# Editing a nanobody against a DUF1499 domain-containing protein

The target is a DUF1499 domain-containing protein from Alphaproteobacteria.

Target sequence: MDFKTFKLTRKPNQFLIAPEGHCQNATPHAAPKTYSVDAQKLEDTFADVALAEPRVTRKQADDGQREFVQRSALMRFPDTITFEAMDLGDGSSTFAIYSRSKVGHSDLGVNRKRIESWLKKLDAALT

Starting nanobody, numbered sequentially along the chain: QVQLQESGGGLVQAGGSLRLSCAASGNISSLGFMGWYRQAPGKEREFVAAIFGSGYINYADSVKGRFTISRDNAKNTVYLQMNSLKPEDTAVYYCASNGGDYWGQGTQVTVSS

Backbone model:
């Protein structure tokens, strides 16, 4: 996906974290933190965290991105998670992440809670 | 560039135990994460347990309290101690690293009722 040009829908079934200026046609719901590792390490560690979650599969993604699908336990509804890490030029890195549902109008906060949970695990995996 | 080899699978009665090993070789200087996954016939592969370079450990809910993951850095080997085995644990068990870039060939675990 293209974080620079994509637009958020009006549905409350998505959550976006991105650096200021990274998304030109979408307003992020929150800002990312910075990590003391390079973008490759951050991206690889995020993939490890995502694949250690229940019902997660890896998708083919654009260069510099990792993409995953998590299906709900009962109905198998797919949510898509796209992660993009970027170097800050000093050996540190930051990220953009977008989590969204393919079906339904409301996700009852699932996409936000997923991102918060997975980022907490990412922090633990990097300490 | 990295080779992963599982061992320790076999046939065991329900309630029994097995210990799986995953030995890493090749260019392993970049390895930090080692994970166990399993796939039963006709089902999707599922996460079982993982250990991260930091020492952080994560378990699938279905195996918590029964399975224990550990690492021997001197041998570049990760272990999965599987206790209180159930027929539902029957699967091919795989180890993986680096966000799923490297996978072993798998070891069969069969739990008879």
């Amino acid at each position: 996906m293209d974080f620079k040009t994509f637009k958020l829908t009006r549905k409350p079934n998505q959550f976006l974290i991105a650096p200021e200026g990274h998304c030109q046609n979408a307003t992020p719901h929150a800002a990312p933190k910075t990590y003391s590792v390079d973008a490759q390490k951050l991206e690889d560690t995020f993939a490890d965290v995502a694949l250690a979650e229940p019902r997660v599969t890896r998708k083919q993604a654009d260069d510099g991105q990792r993409e995953f699908v998590q299906r709900s336990a009962l109905m198998r509804f797919p949510d898509t998670i796209t992660f993009e890490a970027m170097d800050l030029g000093d050996g540190s890195s930051t990220f953009a992440i977008y989590s969204r549902s393919k079906v339904g109008h409301s996700d009852l906060g699932v996409n936000r809670k997923r991102i918060e949970s997975w980022l907490k695990k990412l922090d633990a995996a990097l300490t | 560039q990295v080779q992963l080899q599982e061992s320790g699978g076999g046939l065991v009665q329900a309630g029994g135990s097995l210990r799986l090993s995953c030995a890493a070789s090749g260019n392993i200087s970049s390895l930090g994460f080692m994970g166990w996954y399993r796939q039963a016939p006709g089902k999707e592969r599922e996460f079982v347990a993982a250990i991260f370079g930091s020492g952080y450990i994560n378990y699938a809910d279905s195996v918590k309290g029964r399975f224990t993951i550990s690492r021997d850095n001197a041998k570049n080997t990760v272990y999965l101690q599987m206790n209180s085995l159930k027929p539902e644990d029957t699967a091919v068990y795989y180890c993986a690293s680096n966000g799923g870039d490297y996978w072993g060939q798998g070891t069969q675990v069969t739990v008879s009722s």

All structures and binding effects here are model predictions, and experiments might show something different.

## Candidate 1: Phe33Arg and Tyr56Asn

Compared with the starting design, our first reference, the binder carrying Phe33Arg and Tyr56Asn shows a predicted loss of affinity. In the reference, Phe33 of CDR1 rests against target Asp48, and Tyr56 of CDR2 against target Ala124. Arginine could in principle pair with the aspartate, but the candidate has no reliable pose, and either edit could be responsible.

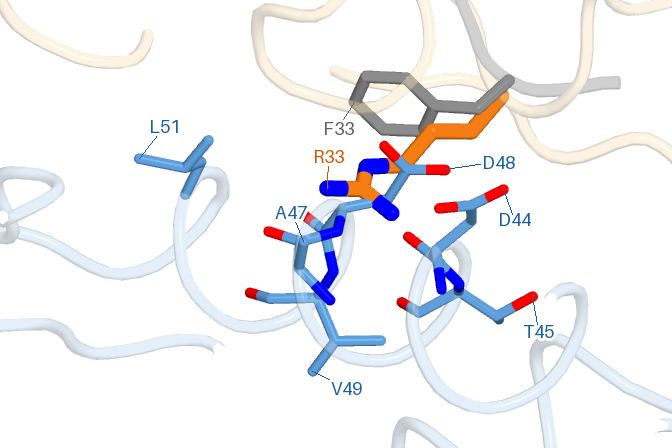
Phe33Arg, overlaid on the earlier pose near target Asp44, Asp48 and Leu51, with the old side chain gray, the new one orange and target residues blue. Dashes in these pictures mark polar contacts in a single prediction; the description keeps to bonds found in a majority of the models.

## Candidate 2: Phe33Ile and Gly100Leu

Benchmarked against the reference, the Phe33Ile, Gly100Leu variant ranks lower for predicted binding. A branched side chain replaces the ring beside target Asp48, while leucine adds bulk where Gly100 of CDR3 only grazes target Leu51 and Arg58. The binder's placement is again uncertain, so the starting design stays.

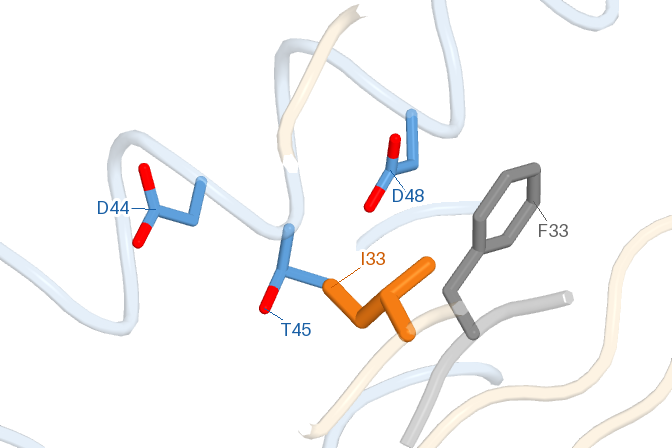
Phe33Ile with target Asp44, Thr45 and Asp48.

## Candidate 3: Gly100Trp and Asp101Arg

After Gly100Trp and Asp101Arg, the predicted affinity is higher. Trp100 lies against target Leu51 and Arg58, covering surface that glycine hardly reached. Binder Asp101 formed a salt bridge with target Arg58; Arg101 instead forms one with target Asp44 and hydrogen-bonds to target Gln40.

These gains apparently outweigh the nearby positive charge of target Arg66 and several losses: the salt bridge from binder Glu44 to target Arg76, the packing of Tyr56 on target Ala124, and the backbone bond from Gly99 to target Arg58. Both edits enter the reference, and they share the credit.

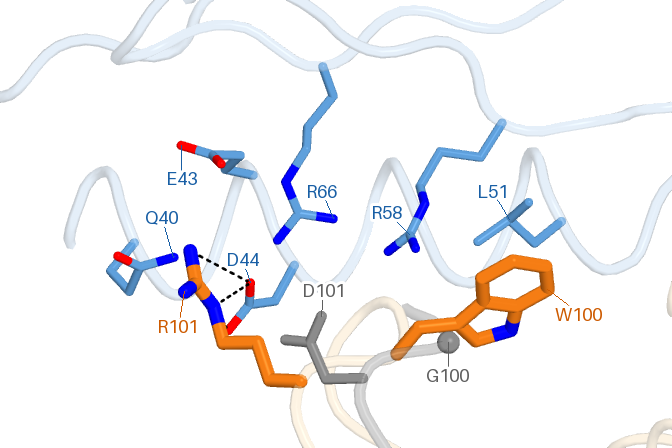
Gly100Trp and Asp101Arg with target Gln40, Asp44, Leu51, Arg58 and Arg66.

## Candidate 4: Tyr56Arg and Arg101Phe

Set against the new reference, the Tyr56Arg, Arg101Phe variant is predicted to bind much worse. Phenylalanine cannot reproduce the salt bridge from Arg101 to target Asp44, and arginine brings positive charge to a position that brushes target Lys121. Both are plausible costs, though no dependable pose confirms them.

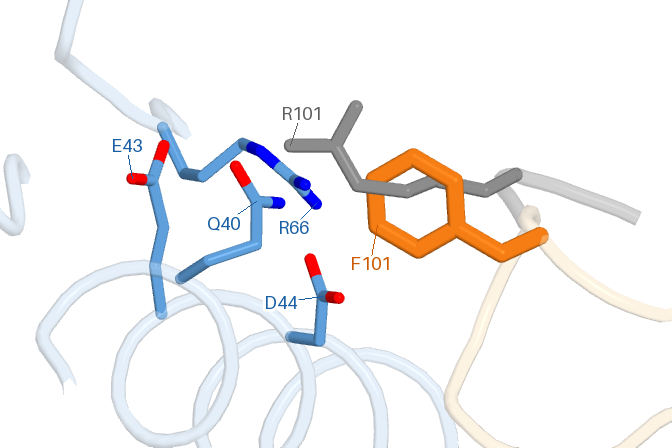
Arg101Phe with target Gln40, Glu43, Asp44 and Arg66.

## Candidate 5: Tyr56Thr and Trp100Tyr

Relative to the reference, the binder carrying Tyr56Thr and Trp100Tyr shows a large loss of predicted affinity. Tyrosine keeps a ring at position 100 but brings a polar hydroxyl toward target Leu51 and Arg58. Threonine removes the ring near target Lys121. With the pose unresolved, the contacts cannot explain so steep a fall.

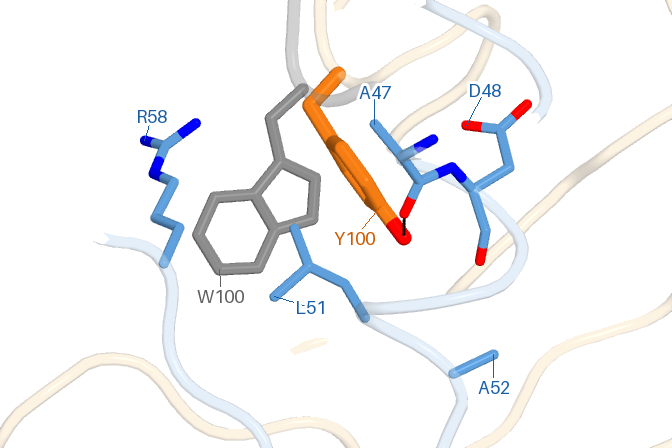
Trp100Tyr with target Asp48, Leu51, Ala52 and Arg58.

## Candidate 6: Asn98Ala and Gly99Phe

The Asn98Ala, Gly99Phe variant ranks far below the reference for predicted binding. In the reference's CDR3, Asn98 sits against target Asp44, and Gly99 hydrogen-bonds through its backbone to target Asp48 and Arg66. The candidate cannot be placed reliably, but so close a backbone approach may leave no room for a ring.

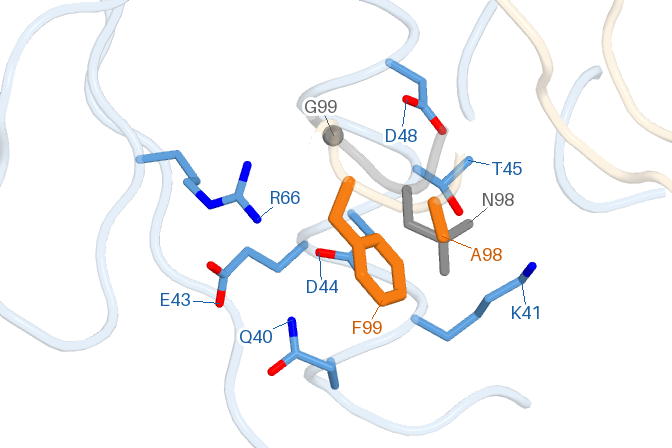
Asn98Ala and Gly99Phe, overlaid on the earlier pose near target Asp44, Asp48 and Arg66.

## Candidate 7: Asn98Asp and Gly99Met

After Asn98Asp and Gly99Met, the expected affinity is much lower, and no convincing pose emerges. Aspartate puts negative charge where the binder meets target Asp44. Methionine is more flexible than phenylalanine, yet may still crowd the backbone bonds at position 99.

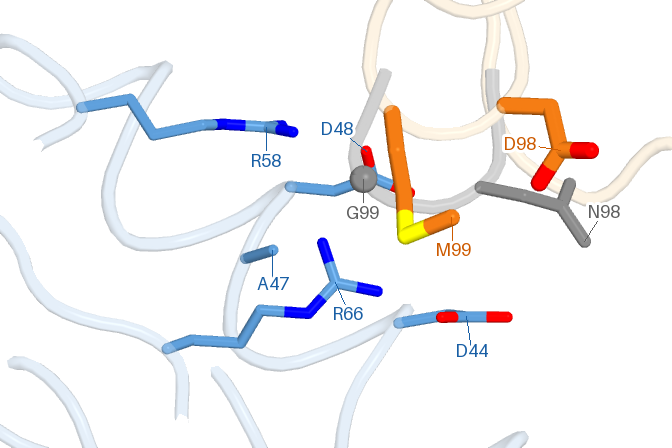
Asn98Asp and Gly99Met with target Asp44, Asp48 and Arg66.

## Candidate 8: Ser54Gly and Arg101Gln

With Ser54Gly and Arg101Gln, predicted binding is judged far worse than the reference's. Ser54 of CDR2 hydrogen-bonds to the backbone of target Ala124, and glycine has no hydroxyl to offer. Glutamine remains polar but lacks the charge to pair with target Asp44. The pose is uncertain, and either loss could matter.

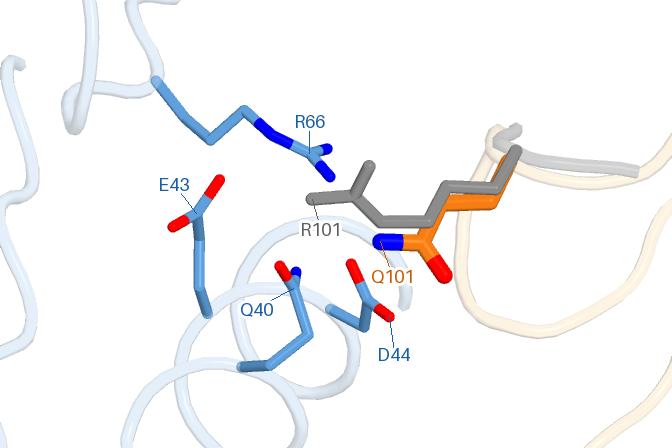
Arg101Gln, overlaid on the earlier pose near target Gln40, Glu43, Asp44 and Arg66.

## Candidate 9: Phe52Asp and Gly99Ile

In comparison to the reference, the binder carrying Phe52Asp and Gly99Ile shows a sharp predicted drop in affinity. Phe52 of CDR2 covers target Asp48, Val49 and Ala125, so aspartate puts a charge against a partly nonpolar patch and beside another acid. Isoleucine again adds bulk at position 99. Both explanations are inferences, since no trustworthy pose results.

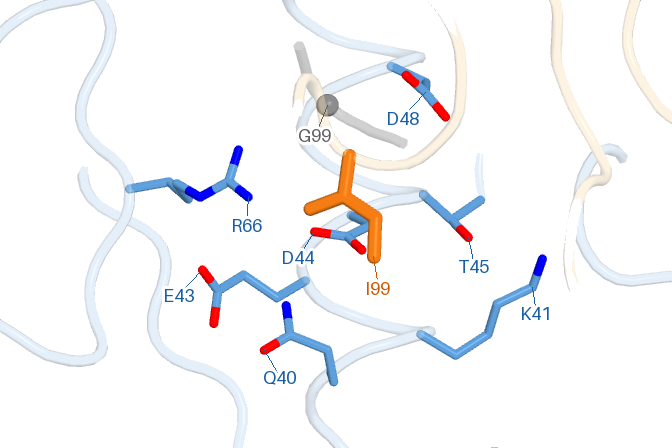
Gly99Ile, overlaid on the earlier pose near target Asp44, Asp48 and Arg66.

## Candidate 10: Phe33Lys and Asn58Lys

Benchmarked against the reference, the Phe33Lys, Asn58Lys variant ranks much lower for predicted binding. Lysine replaces both the ring against target Asp48 and the CDR2 asparagine that hydrogen-bonds to the backbone of target Ala52. No clear pose is found. As with arginine at position 33, a neighboring acid does not guarantee a useful salt bridge.

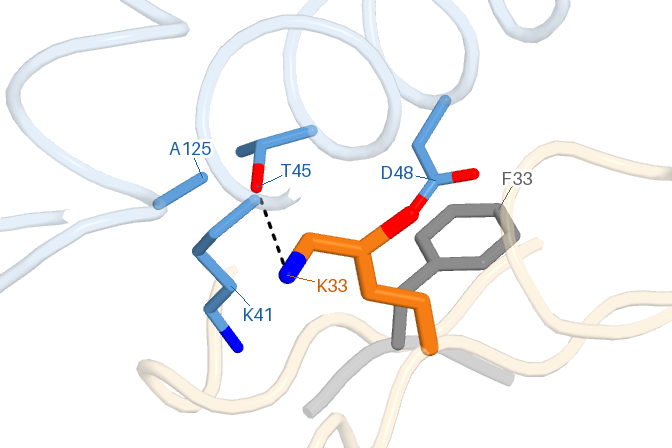
Phe33Lys with target Lys41, Thr45, Asp48 and Ala125.

## Candidate 11: Gly32Asn and Asn98Gly

After Gly32Asn and Asn98Gly, the predicted affinity is much higher. Gly32 of CDR1 had no steady partner, whereas Asn32 hydrogen-bonds to target Thr45. Position 98 gives up its packing against target Asp44, and its backbone now bonds to target Asp48 and Arg66. Binder Ser30 also gains a backbone bond to target Lys41.

Glycine may let CDR3 settle closer to the target while asparagine secures CDR1, although their effects cannot be separated. This candidate becomes the reference.

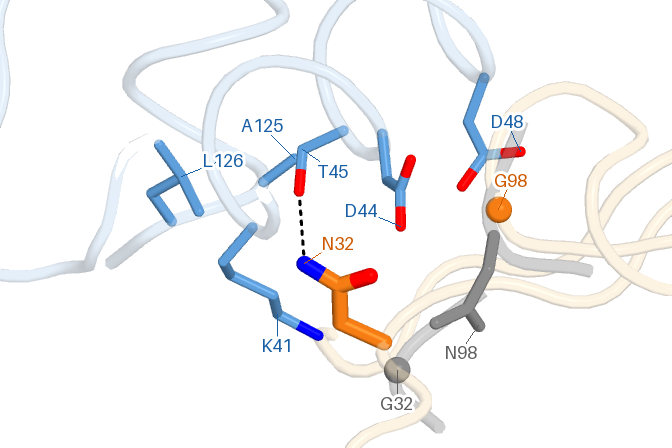
Gly32Asn and Asn98Gly with target Lys41, Asp44, Thr45 and Asp48.

## Candidate 12: Phe33Ala and Trp100Phe

Assessed against that reference, the Phe33Ala, Trp100Phe variant is predicted to bind better. Ala33 still touches target Asp48, though it no longer reaches target Ala52, and Phe100 keeps the contacts with target Leu51 and Arg58.

The smaller side chains may allow a snugger fit: binder Asn32 now leans on target Lys41, and Phe52 on target Thr45. The backbone bond to Lys41 passes from Ser30 to Ser29. Hydrogen bonds from binder Tyr37 to target Leu51 and from Gly99 to target Arg66 disappear. Both edits are carried into the reference.

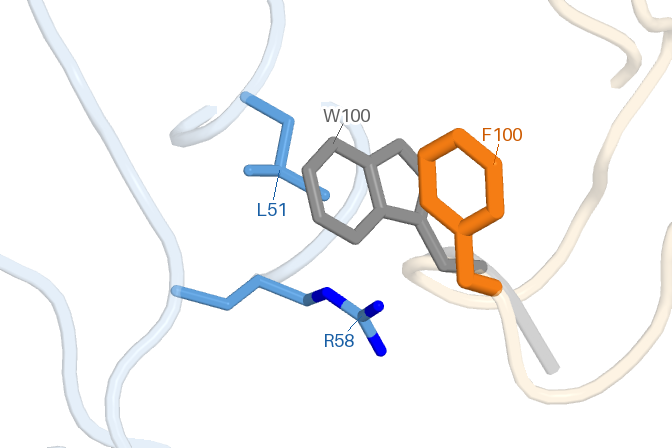
Trp100Phe with target Leu51 and Arg58.

## Candidate 13: Tyr56Ile and Ser97His

Compared with the updated reference, the binder carrying Tyr56Ile and Ser97His shows a large predicted loss of affinity. Tyr56 now spans target Lys121, Ala124 and Ala125, but isoleucine reaches only Ala124. In CDR3, Ser97 lightly touches target Asp48, while histidine finds no steady partner.

The binder also loses the bonds from Ser29 to target Lys41 and from Ser54 to target Ala125, along with the contact between Phe52 and target Thr45. Every candidate replacing Tyr56 has fared worse, suggesting that its broad ring matters, though each carried another edit.

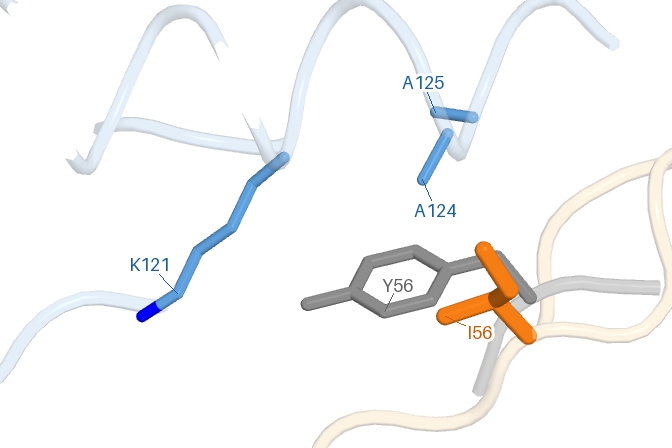
Tyr56Ile with target Lys121, Ala124 and Ala125.

## Candidate 14: Gly53Ile and Ser54Asn

The Gly53Ile, Ser54Asn variant ranks below the reference for predicted binding. Isoleucine, like glycine, only skims target Ala125. Ser54 bonds to the backbone of target Ala124 and Ala125 and nestles against Ala125 and Thr127; asparagine keeps only the bond to Ala124.

Elsewhere the changes are mixed. Binder Asn58 and Gly99 regain hydrogen bonds and Asn32 leans on target Thr45, but Ser29 and Asn32 lose target Lys41, and Phe52 loses Thr45. Serine's short hydroxyl-bearing side chain seems better suited to this helix end.

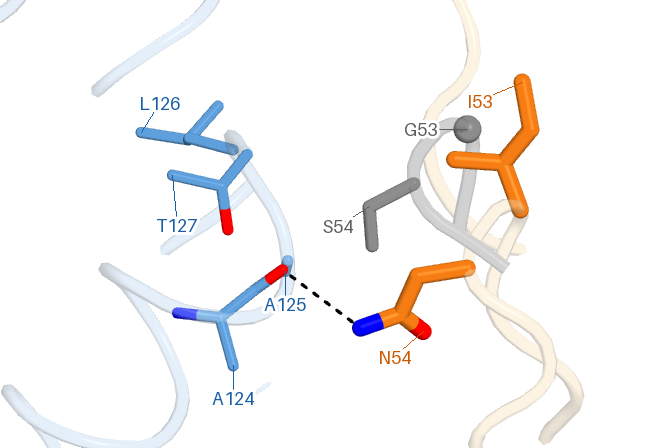
Gly53Ile and Ser54Asn with target Ala124, Ala125 and Thr127.

## Candidate 15: Ser30Gln and Ser97Gln

After Ser30Gln and Ser97Gln, the modelled affinity is far lower. Like the serines, the glutamines make only glancing contact, with target Lys41 and Asp48 respectively. The losses appear elsewhere: Ser29 no longer bonds to target Lys41, nor Asn32 to the backbone of target Ala125, and Tyr56 leaves target Lys121. The longer side chains may shift the loops, but the local contacts do not explain the result.

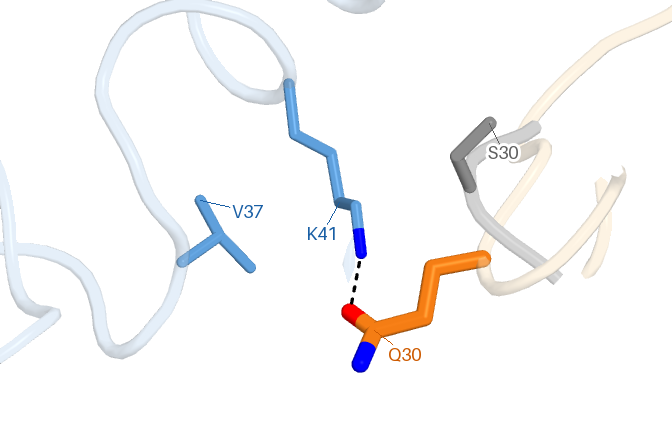
Ser30Gln with target Val37 and Lys41, the old binder overlaid on the new pose.

## Candidate 16: Ser30Asp and Arg101Asp

With Ser30Asp and Arg101Asp, predicted binding is judged much worse, and the pose becomes unreliable. Asp30 might complement target Lys41, but Asp101 reverses a charge that now pairs with target Glu43 and Asp44. Aspartate reached target Arg58 in the starting design, so its value probably depends on the surrounding loop.

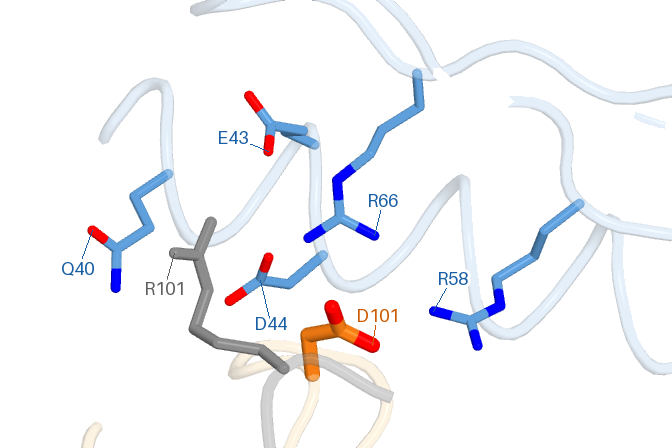
Arg101Asp, overlaid on the earlier pose near target Glu43, Asp44, Arg58 and Arg66.

## What the predictions favor

The best design is candidate 12, which has a confidently modelled interface and is predicted to bind far better than the start. It carries Gly32Asn, Phe33Ala, Asn98Gly, Gly100Phe and Asp101Arg.

Final sequence: QVQLQESGGGLVQAGGSLRLSCAASGNISSLNAMGWYRQAPGKEREFVAAIFGSGYINYADSVKGRFTISRDNAKNTVYLQMNSLKPEDTAVYYCASGGFRYWGQGTQVTVSS

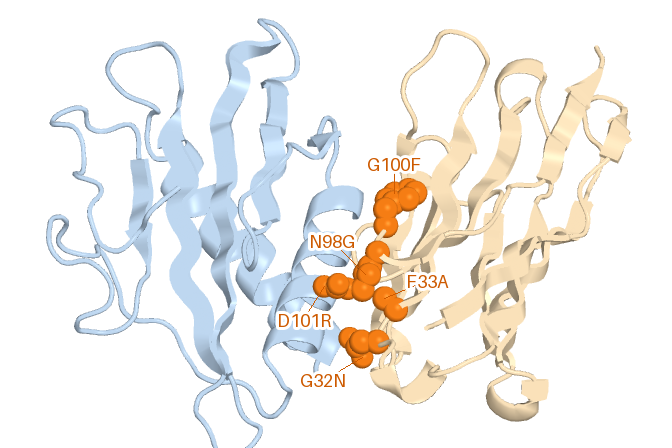
The final complex, with the target pale blue, the binder pale orange and side chains that differ from the start as orange spheres.

Because edits came in pairs, preferences at single positions remain inferences. Along the target's acidic helix, the predictions favor arginine at binder position 101 for Glu43 and Asp44, and glycines at 98 and 99 whose backbones can reach Asp48. They favor asparagine at 32 for target Thr45 and Ala125, alanine at 33, and a ring, preferably phenylalanine, at 100 against target Leu51 and Arg58.

Binder Phe52 bridges that helix and the target's C-terminal helix, where Tyr56 supplies a broad surface and Ser54 bonds to the backbone. Framework Tyr37 and Phe47 help cover target Leu51.

The predictions argue against bulk at 99, long basic side chains at 33, larger replacements for the serines at 30, 54 and 97, and giving up the rings at 52 and 56 or the positive charge at 101.